Interviewer: The target is an Hpt domain-containing protein from Oscillospiraceae, and the binder is an 87-residue minibinder.

Target sequence: MTTREFYESIGASYDSVLVRFGSEKMITKFAKRFADDTTFQDMCKALEEKNAKEAFRMAHTLKGICSNLGFDELYKASYDLTEDLRDGELSGYEQDYEKVCEKYKIVYDSVTKIDN

Starting binder: MTREEKERLVLEALAVVPPAIEDEEFRAEVRGAIEYLLRRIREGKGSGIPSAEQLRQHFRFLRYTVAYYVPDQDVWDLLSDLARRAH

The predicted pose of the binder on its target:
């Protein structure tokens, strides 16, 4: 799939992303690198280990990455999860966590299909 | 933000960021990205002109990409300042 098709498949506007980032080549290069980023897996591991502080750090990092790459829906899900985890309590986050997992899978599966 | 104010911020990035990159290919890509945005500011009409939010996102994207290749605190600080000034 093209980079345009990728962004549209994840619920983002490619034209908006291109205007603000200025280069399809750079967008493609850094979007594809997301498939190698471990922040999501590190977040999941921290939650499994009940490490609230590390889970917050990873969710906050994921939010920042999504902001930088224009992954709008995953950004919104990560924002909500980050706020749930900010106080260091591991309660009430599960619905937002499931949403992050859902949106992450969509981005990950699609980004691996980008034709160079 | 006026068209002129937007242009000023982008020109500041163009003057500083590409020269800080040693890798020739990556430098050309970054310069091209900044020049594309500058062209849209100068020549764009209506929604074709980047908004202040799009400029902030542009400077944050440059900060993210450049820091990966060239961890330069001065470049990082400039791009952070430009993003803050794009309002």

Where do they meet?

Designer: On a mostly helical patch of the target that runs from L18 to R33 and takes in N68 and L69. The binder lays its second and third helices against it. Nothing here is measured: the structures and all effects on binding are a model's predictions.

Interviewer: What happens with L11→E in the binder's first helix and Y36→H in its second?

Designer: Predicted binding is far weaker than for the starting design, which stays as the parent. Binder L11 has no regular contact with the target, while Y36 rests against target L18 and G22. The mutant cannot be placed reliably. Histidine may cover that spot less well, or glutamate may unsettle the fold, but the pair doesn't separate these possibilities.

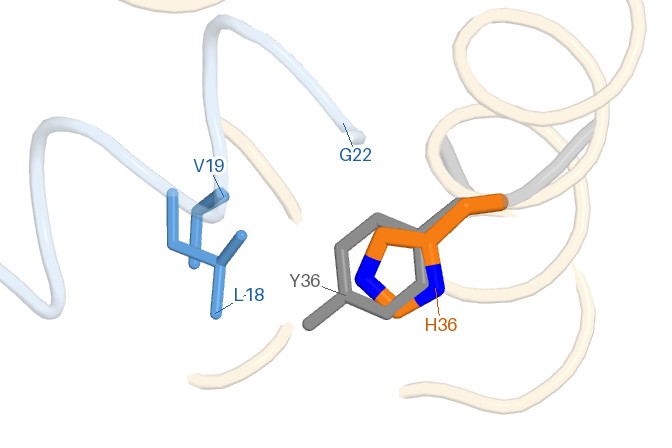
Y36→H near target L18, V19 and G22, overlaid on the parent's pose, with the old side chain gray, the new one orange and target residues blue. Each close-up shows one of several predicted models, with close polar atoms joined by dashes; the discussion ignores those that don't recur across predictions.

Interviewer: And R60→V with F61→W, in the third helix?

Designer: That pair is predicted to be very damaging. Binder R60 only grazes target N68, but F61 sits against the hydrophobic target residues F21, M26 and I27. No convincing complex emerges for the mutant. Tryptophan may be too bulky, though the valine could contribute.

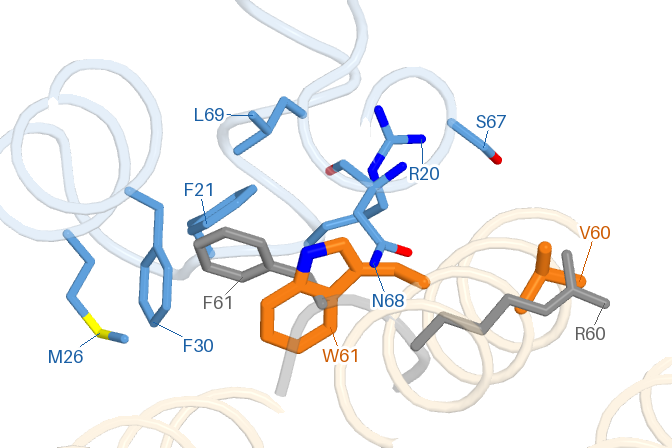
F61→W and R60→V, with target residues including F21, M26, F30 and N68.

Interviewer: How about H58→E with Y64→L, on the same helix?

Designer: This is a much poorer predicted binder, with no dependable pose. In the parent, H58 hydrogen-bonds to the backbone of target R20, and Y64 lies against target F30, N68 and L69. Losing either that bond or the broad aromatic surface could explain it.

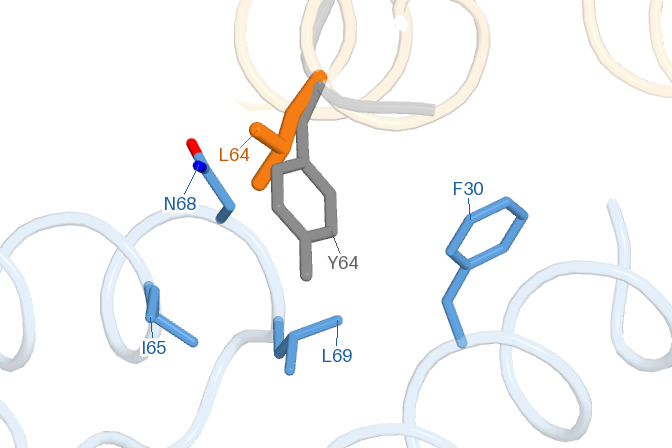
Y64→L overlaid on the parent's pose, beside target F30, I65, N68 and L69.

Interviewer: What does T65→Q do alone?

Designer: It sharply weakens predicted binding. The binder's compact threonine tucks against target M26 and F30, and with glutamine the placement becomes uncertain. I infer that a longer polar side chain fits badly on this nonpolar surface.

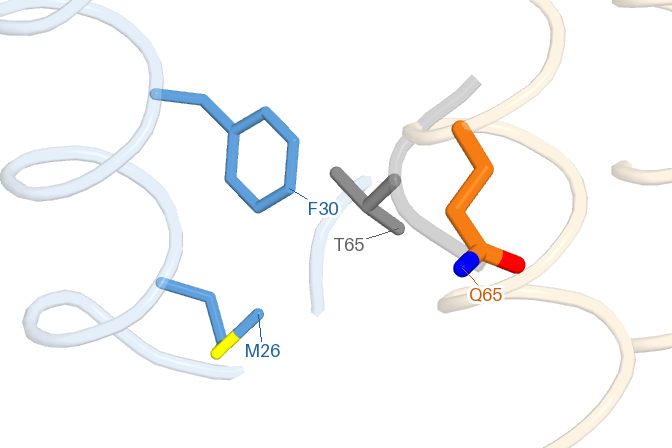
T65→Q beside target M26 and F30.

Interviewer: What about Y36→I together with H58→V?

Designer: Predicted binding is again far weaker, and there is no trustworthy pose to inspect. The mutant gives up the ring beside target L18 and G22, and valine's side chain cannot hydrogen-bond to the target's R20 backbone. Either loss might be responsible.

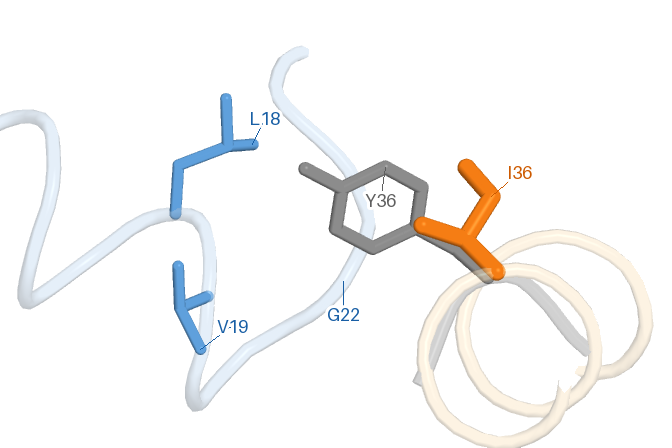
Y36→I overlaid on the parent's pose, near target L18, V19 and G22.

Interviewer: And F61→L by itself?

Designer: It is predicted to be severely damaging. The parent's fit against target F21, M26 and I27 gives way to an uncertain arrangement. Leucine is hydrophobic too, so reach and shape probably matter here.

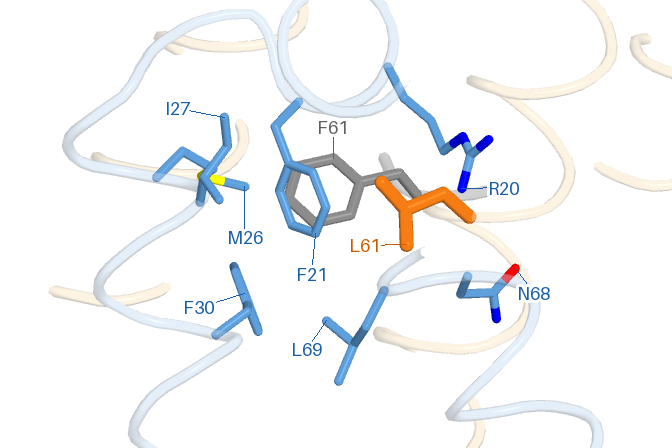
F61→L among target residues including F21, M26 and I27.

Interviewer: How does F61→I compare with the parent?

Designer: It too makes a far poorer predicted binder, with no settled position on the target. Isoleucine branches close to the backbone and, like leucine, may fall short of the surface that phenylalanine reaches. The starting design is still the parent.

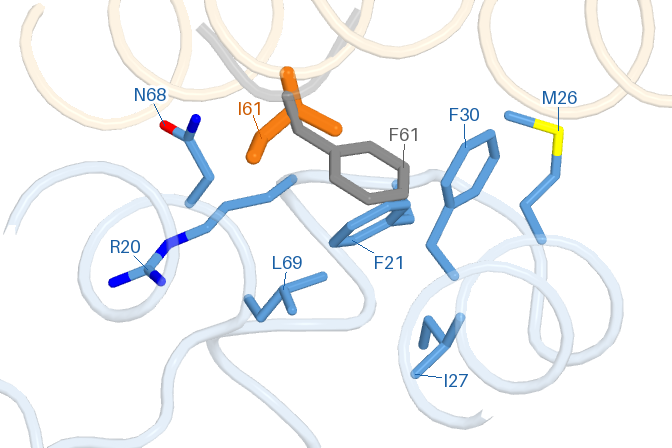
F61→I with target F21, M26, I27 and their neighbours.

Interviewer: What comes of L37→F in the second helix, with P71→E in a loop?

Designer: Predicted binding is stronger, and both mutations go into the new parent. Binder L37 only brushes target V19 and R20, whereas F37 presses against them. Elsewhere, binder F26 gains target M26, while binder Y64 and Y69 lose target F30. Neither proline nor glutamate at binder position 71 keeps contact with the target. The added packing is a plausible cause, but an indirect effect of the loop mutation can't be excluded.

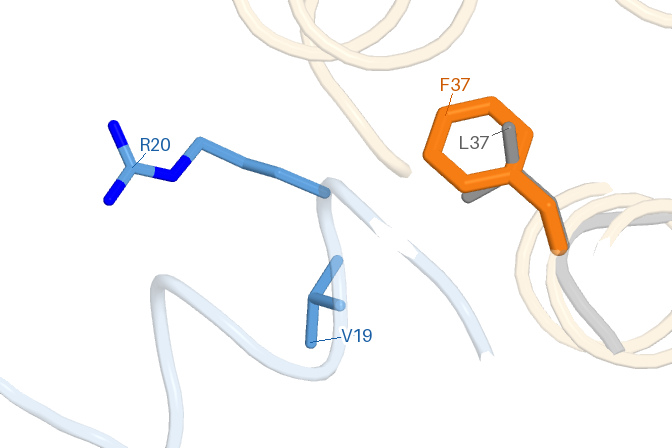
L37→F beside target V19 and R20.

Interviewer: Take F61→M with Y68→D, both in the third helix.

Designer: Together they are predicted to be tolerated, with essentially no change, so the parent stays. Binder M61 keeps target F21 and picks up R20, but lets go of M26 and I27. Binder D68 trades tyrosine's packing against target F30 and R33 for a salt bridge to R33. Target R20 loses its contact with binder Q54 and its hydrogen bond with Q57. Flexible, unbranched methionine may adapt where leucine and isoleucine cannot, or the salt bridge may offset a cost. The parent also differs from the one behind those mutants.

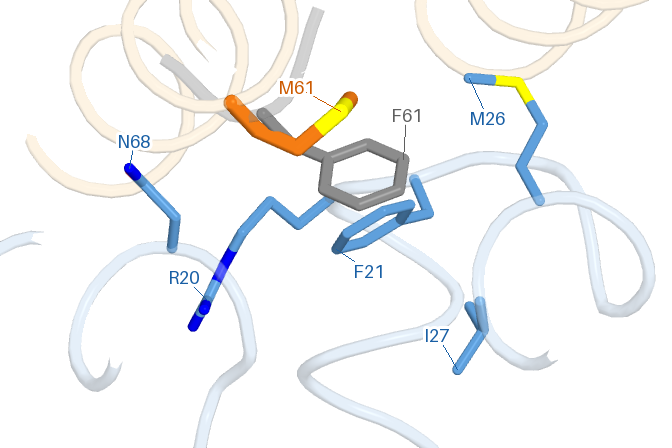
F61→M near target R20, F21, M26, I27 and N68.

Interviewer: What about F26→H, in the binder's second helix?

Designer: That gives a poorer predicted binder. Phenylalanine lies against target M26 and F30, while histidine hydrogen-bonds to target K29 instead. Other contacts shift: binder E29 gains a salt bridge to target K29, but binder V30 loses target M26, and binder F37 and Q54 lose target R20. The new polar contacts apparently don't repay the lost packing.

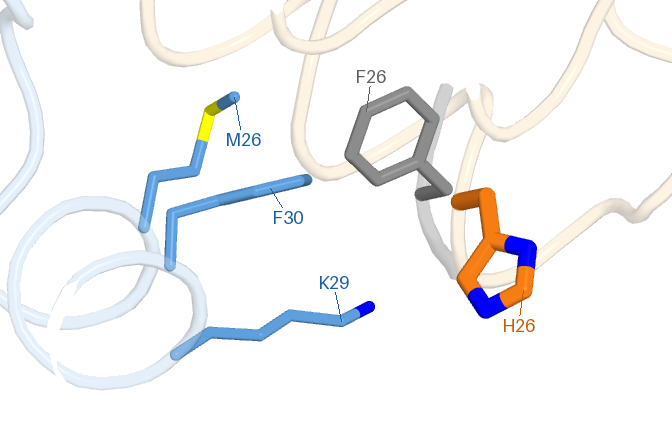
F26→H beside target M26, K29 and F30.

Interviewer: And Y68→F?

Designer: It is predicted to be advantageous, and this mutant becomes the parent. Both rings rest against target F30 and R33, so the contacts don't explain the gain. Perhaps removing the hydroxyl spares the cost of partly burying a polar group while preserving the packing.

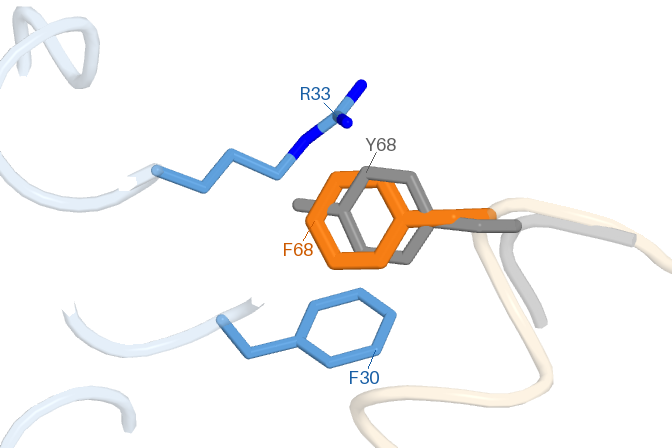
Y68→F beside target F30 and R33.

Interviewer: How does H58→F fare?

Designer: Predicted binding is weaker. The new ring reaches target F21 but cannot make histidine's hydrogen bond to the R20 backbone. The binder's Q57 bond and Q54 contact with that arginine also go, as does the contact between binder A33 and target G22. This suggests that histidine helps align its neighbours, which would fit the losses in the pairs containing H58→E and H58→V.

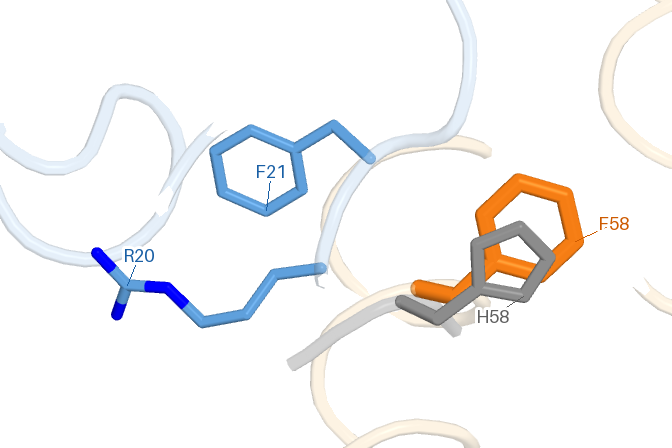
H58→F beside target R20 and F21.

Interviewer: What about Q54→G, earlier in the third helix?

Designer: The mutant is a poorer predicted binder. Glutamine leans on target R20, and glycine has no side chain to maintain that contact. Glycine also tends to destabilize helices, which may add to the cost.

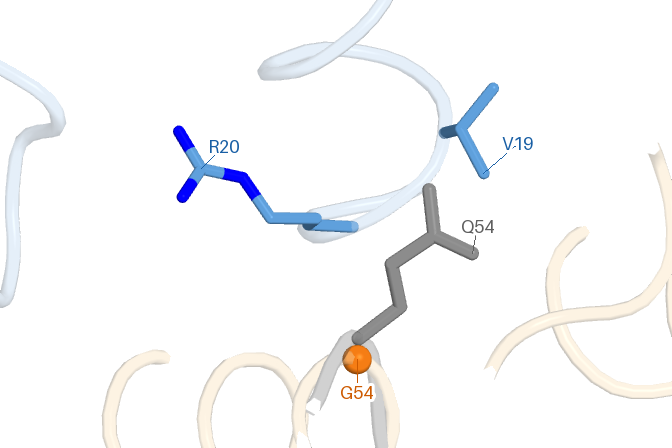
Q54→G near target V19 and R20.

Interviewer: And I41→V, in the second helix?

Designer: Predicted binding is about the same, and the mutation isn't kept. Neither side chain consistently meets the target, which probably explains why trimming one carbon matters little. Binder Y64 loses a contact with target I65 at no evident cost.

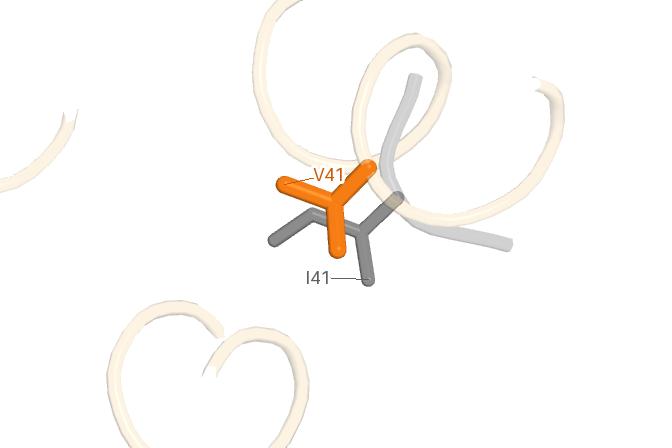
I41→V, with no target residue near enough to be drawn.

Interviewer: Suppose A33→Q in the second helix comes with Q54→Y.

Designer: The combination is predicted to be highly damaging. In the parent, A33 sits against target G22 and Q54 against target R20, but the mutant has no reliable placement. Alanine facing glycine allows a very close approach, which glutamine could obstruct. The tyrosine may share the blame.

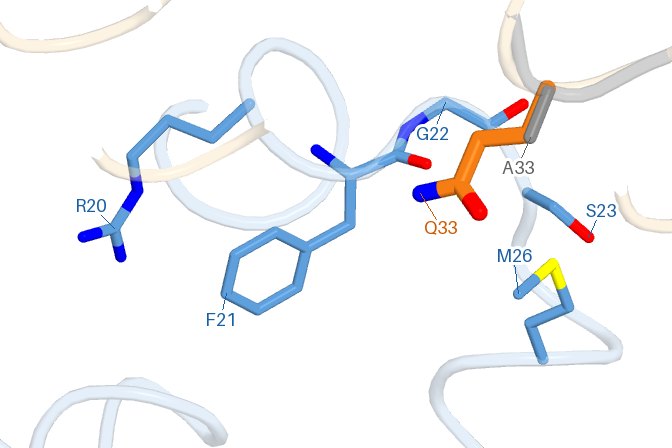
A33→Q overlaid on the parent's pose, near target residues including G22, S23 and M26.

Interviewer: What does Q57→V do in the third helix?

Designer: It makes predicted binding much weaker. Glutamine both lies along target R20 and hydrogen-bonds to it. Valine still touches R20 and adds target F21, but the bond is gone. I infer that this polar interaction is worth more than the extra nonpolar contact, although valine is also less suited to a helix.

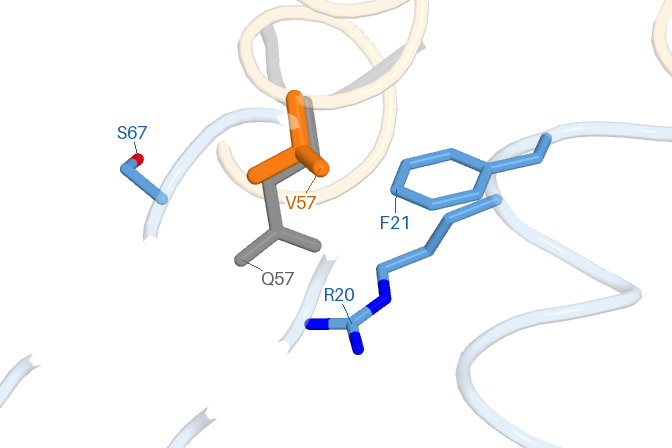
Q57→V near target R20, F21 and S67.

Interviewer: And Q57→L with F61→N?

Designer: A far poorer predicted binder results, with no clear pose. Leucine cannot supply the hydrogen bond to target R20, and asparagine puts a short polar group where the ring meets target F21, M26 and I27. Both are plausible causes.

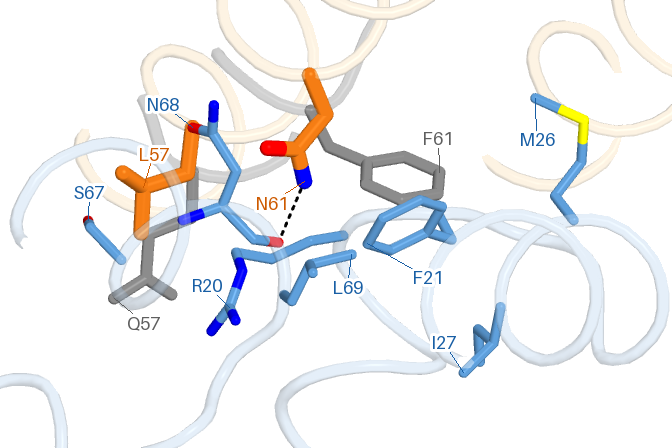
F61→N and Q57→L, with target residues including R20, F21, M26 and I27.

Interviewer: How about F26→W?

Designer: That mutation is predicted to be damaging. Tryptophan keeps target M26 and reaches K25 and K29, but loses F30, and binder Y64 parts from target I65. Histidine at this position also loses target F30, so phenylalanine seems best shaped of the three to span the target's M26 and F30.

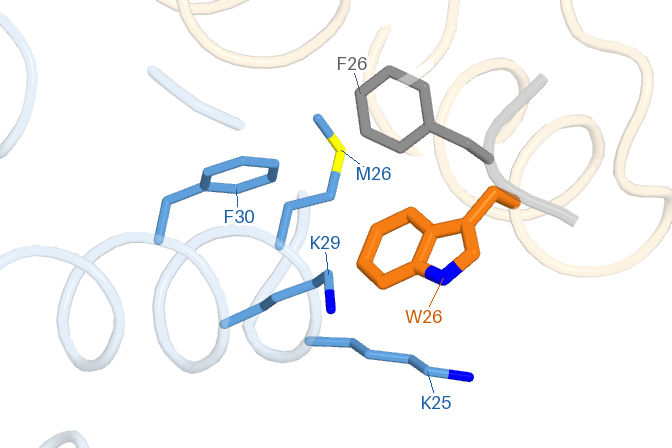
F26→W beside target K25, M26, K29 and F30.

Interviewer: What happens with F37→I?

Designer: This is a better predicted binder, and it replaces the parent. Isoleucine only skims target V19 and R20, where phenylalanine sits firmly against them. However, binder Y36 now meets target V19, and binder R40 hydrogen-bonds to that valine's backbone. The smaller side chain may let its neighbours settle closer, so the earlier gain with L37→F and P71→E need not mean that a ring is required.

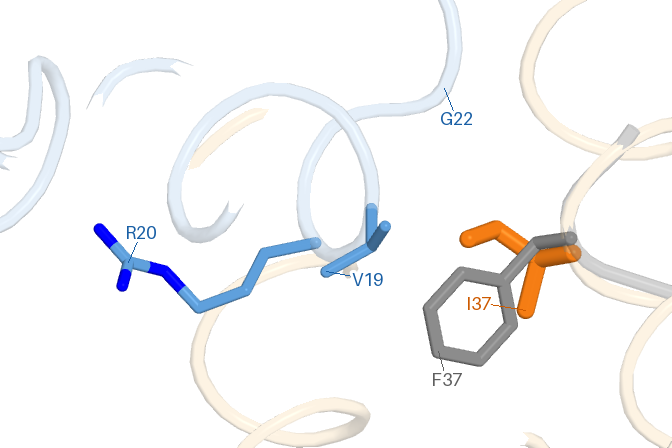
F37→I near target V19, R20 and G22.

Interviewer: Which design comes out best overall?

Designer: That mutant, whose predicted binding is far stronger than the starting design's and whose interface is modelled with confidence. It differs from the start by L37→I, Y68→F and P71→E.

Its sequence: MTREEKERLVLEALAVVPPAIEDEEFRAEVRGAIEYILRRIREGKGSGIPSAEQLRQHFRFLRYTVAFYVEDQDVWDLLSDLARRAH

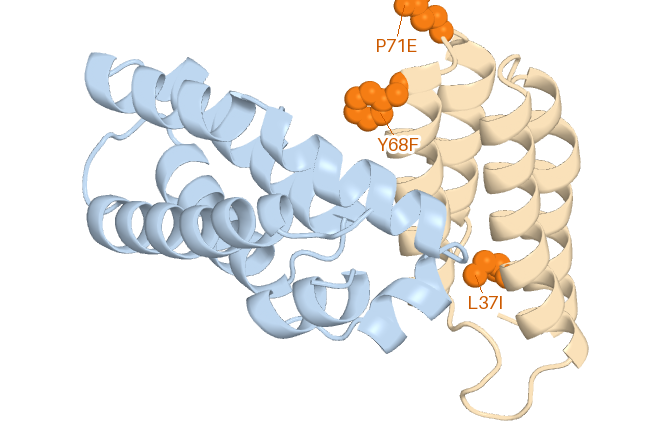
The whole final complex, with the target pale blue, the binder pale orange and the side chains that differ from the start as orange spheres.

Interviewer: So what does this target want from a binder?

Designer: The predictions favor a closely fitted hydrophobic centre. Binder F61 meets target F21, M26 and I27, while binder F26 and the compact T65 cover target M26 and F30, supported by binder V30 and Y69. Alongside, binder Y64 lies against target I65, N68 and L69. Facing target F30 and R33, phenylalanine is preferred to tyrosine at binder position 68.

Around target V19 and R20, they favor hydrogen-bonding side chains: binder Q57 to R20, H58 to its backbone and R40 to the V19 backbone, with Q54 lying against the arginine. Binder A33 probably needs to stay small opposite target G22, and isoleucine at position 37 appears to leave room for binder Y36 and R40.

They argue against swapping the polar groups at binder positions 57 and 58 for nonpolar ones, putting glycine at 54 or glutamine at 65, and using histidine or tryptophan at 26. At 61, leucine and isoleucine are strongly disfavored, and methionine's predicted tolerance is seen only alongside Y68→D. On this surface, a new contact often fails to repay the packing or hydrogen bond it replaces.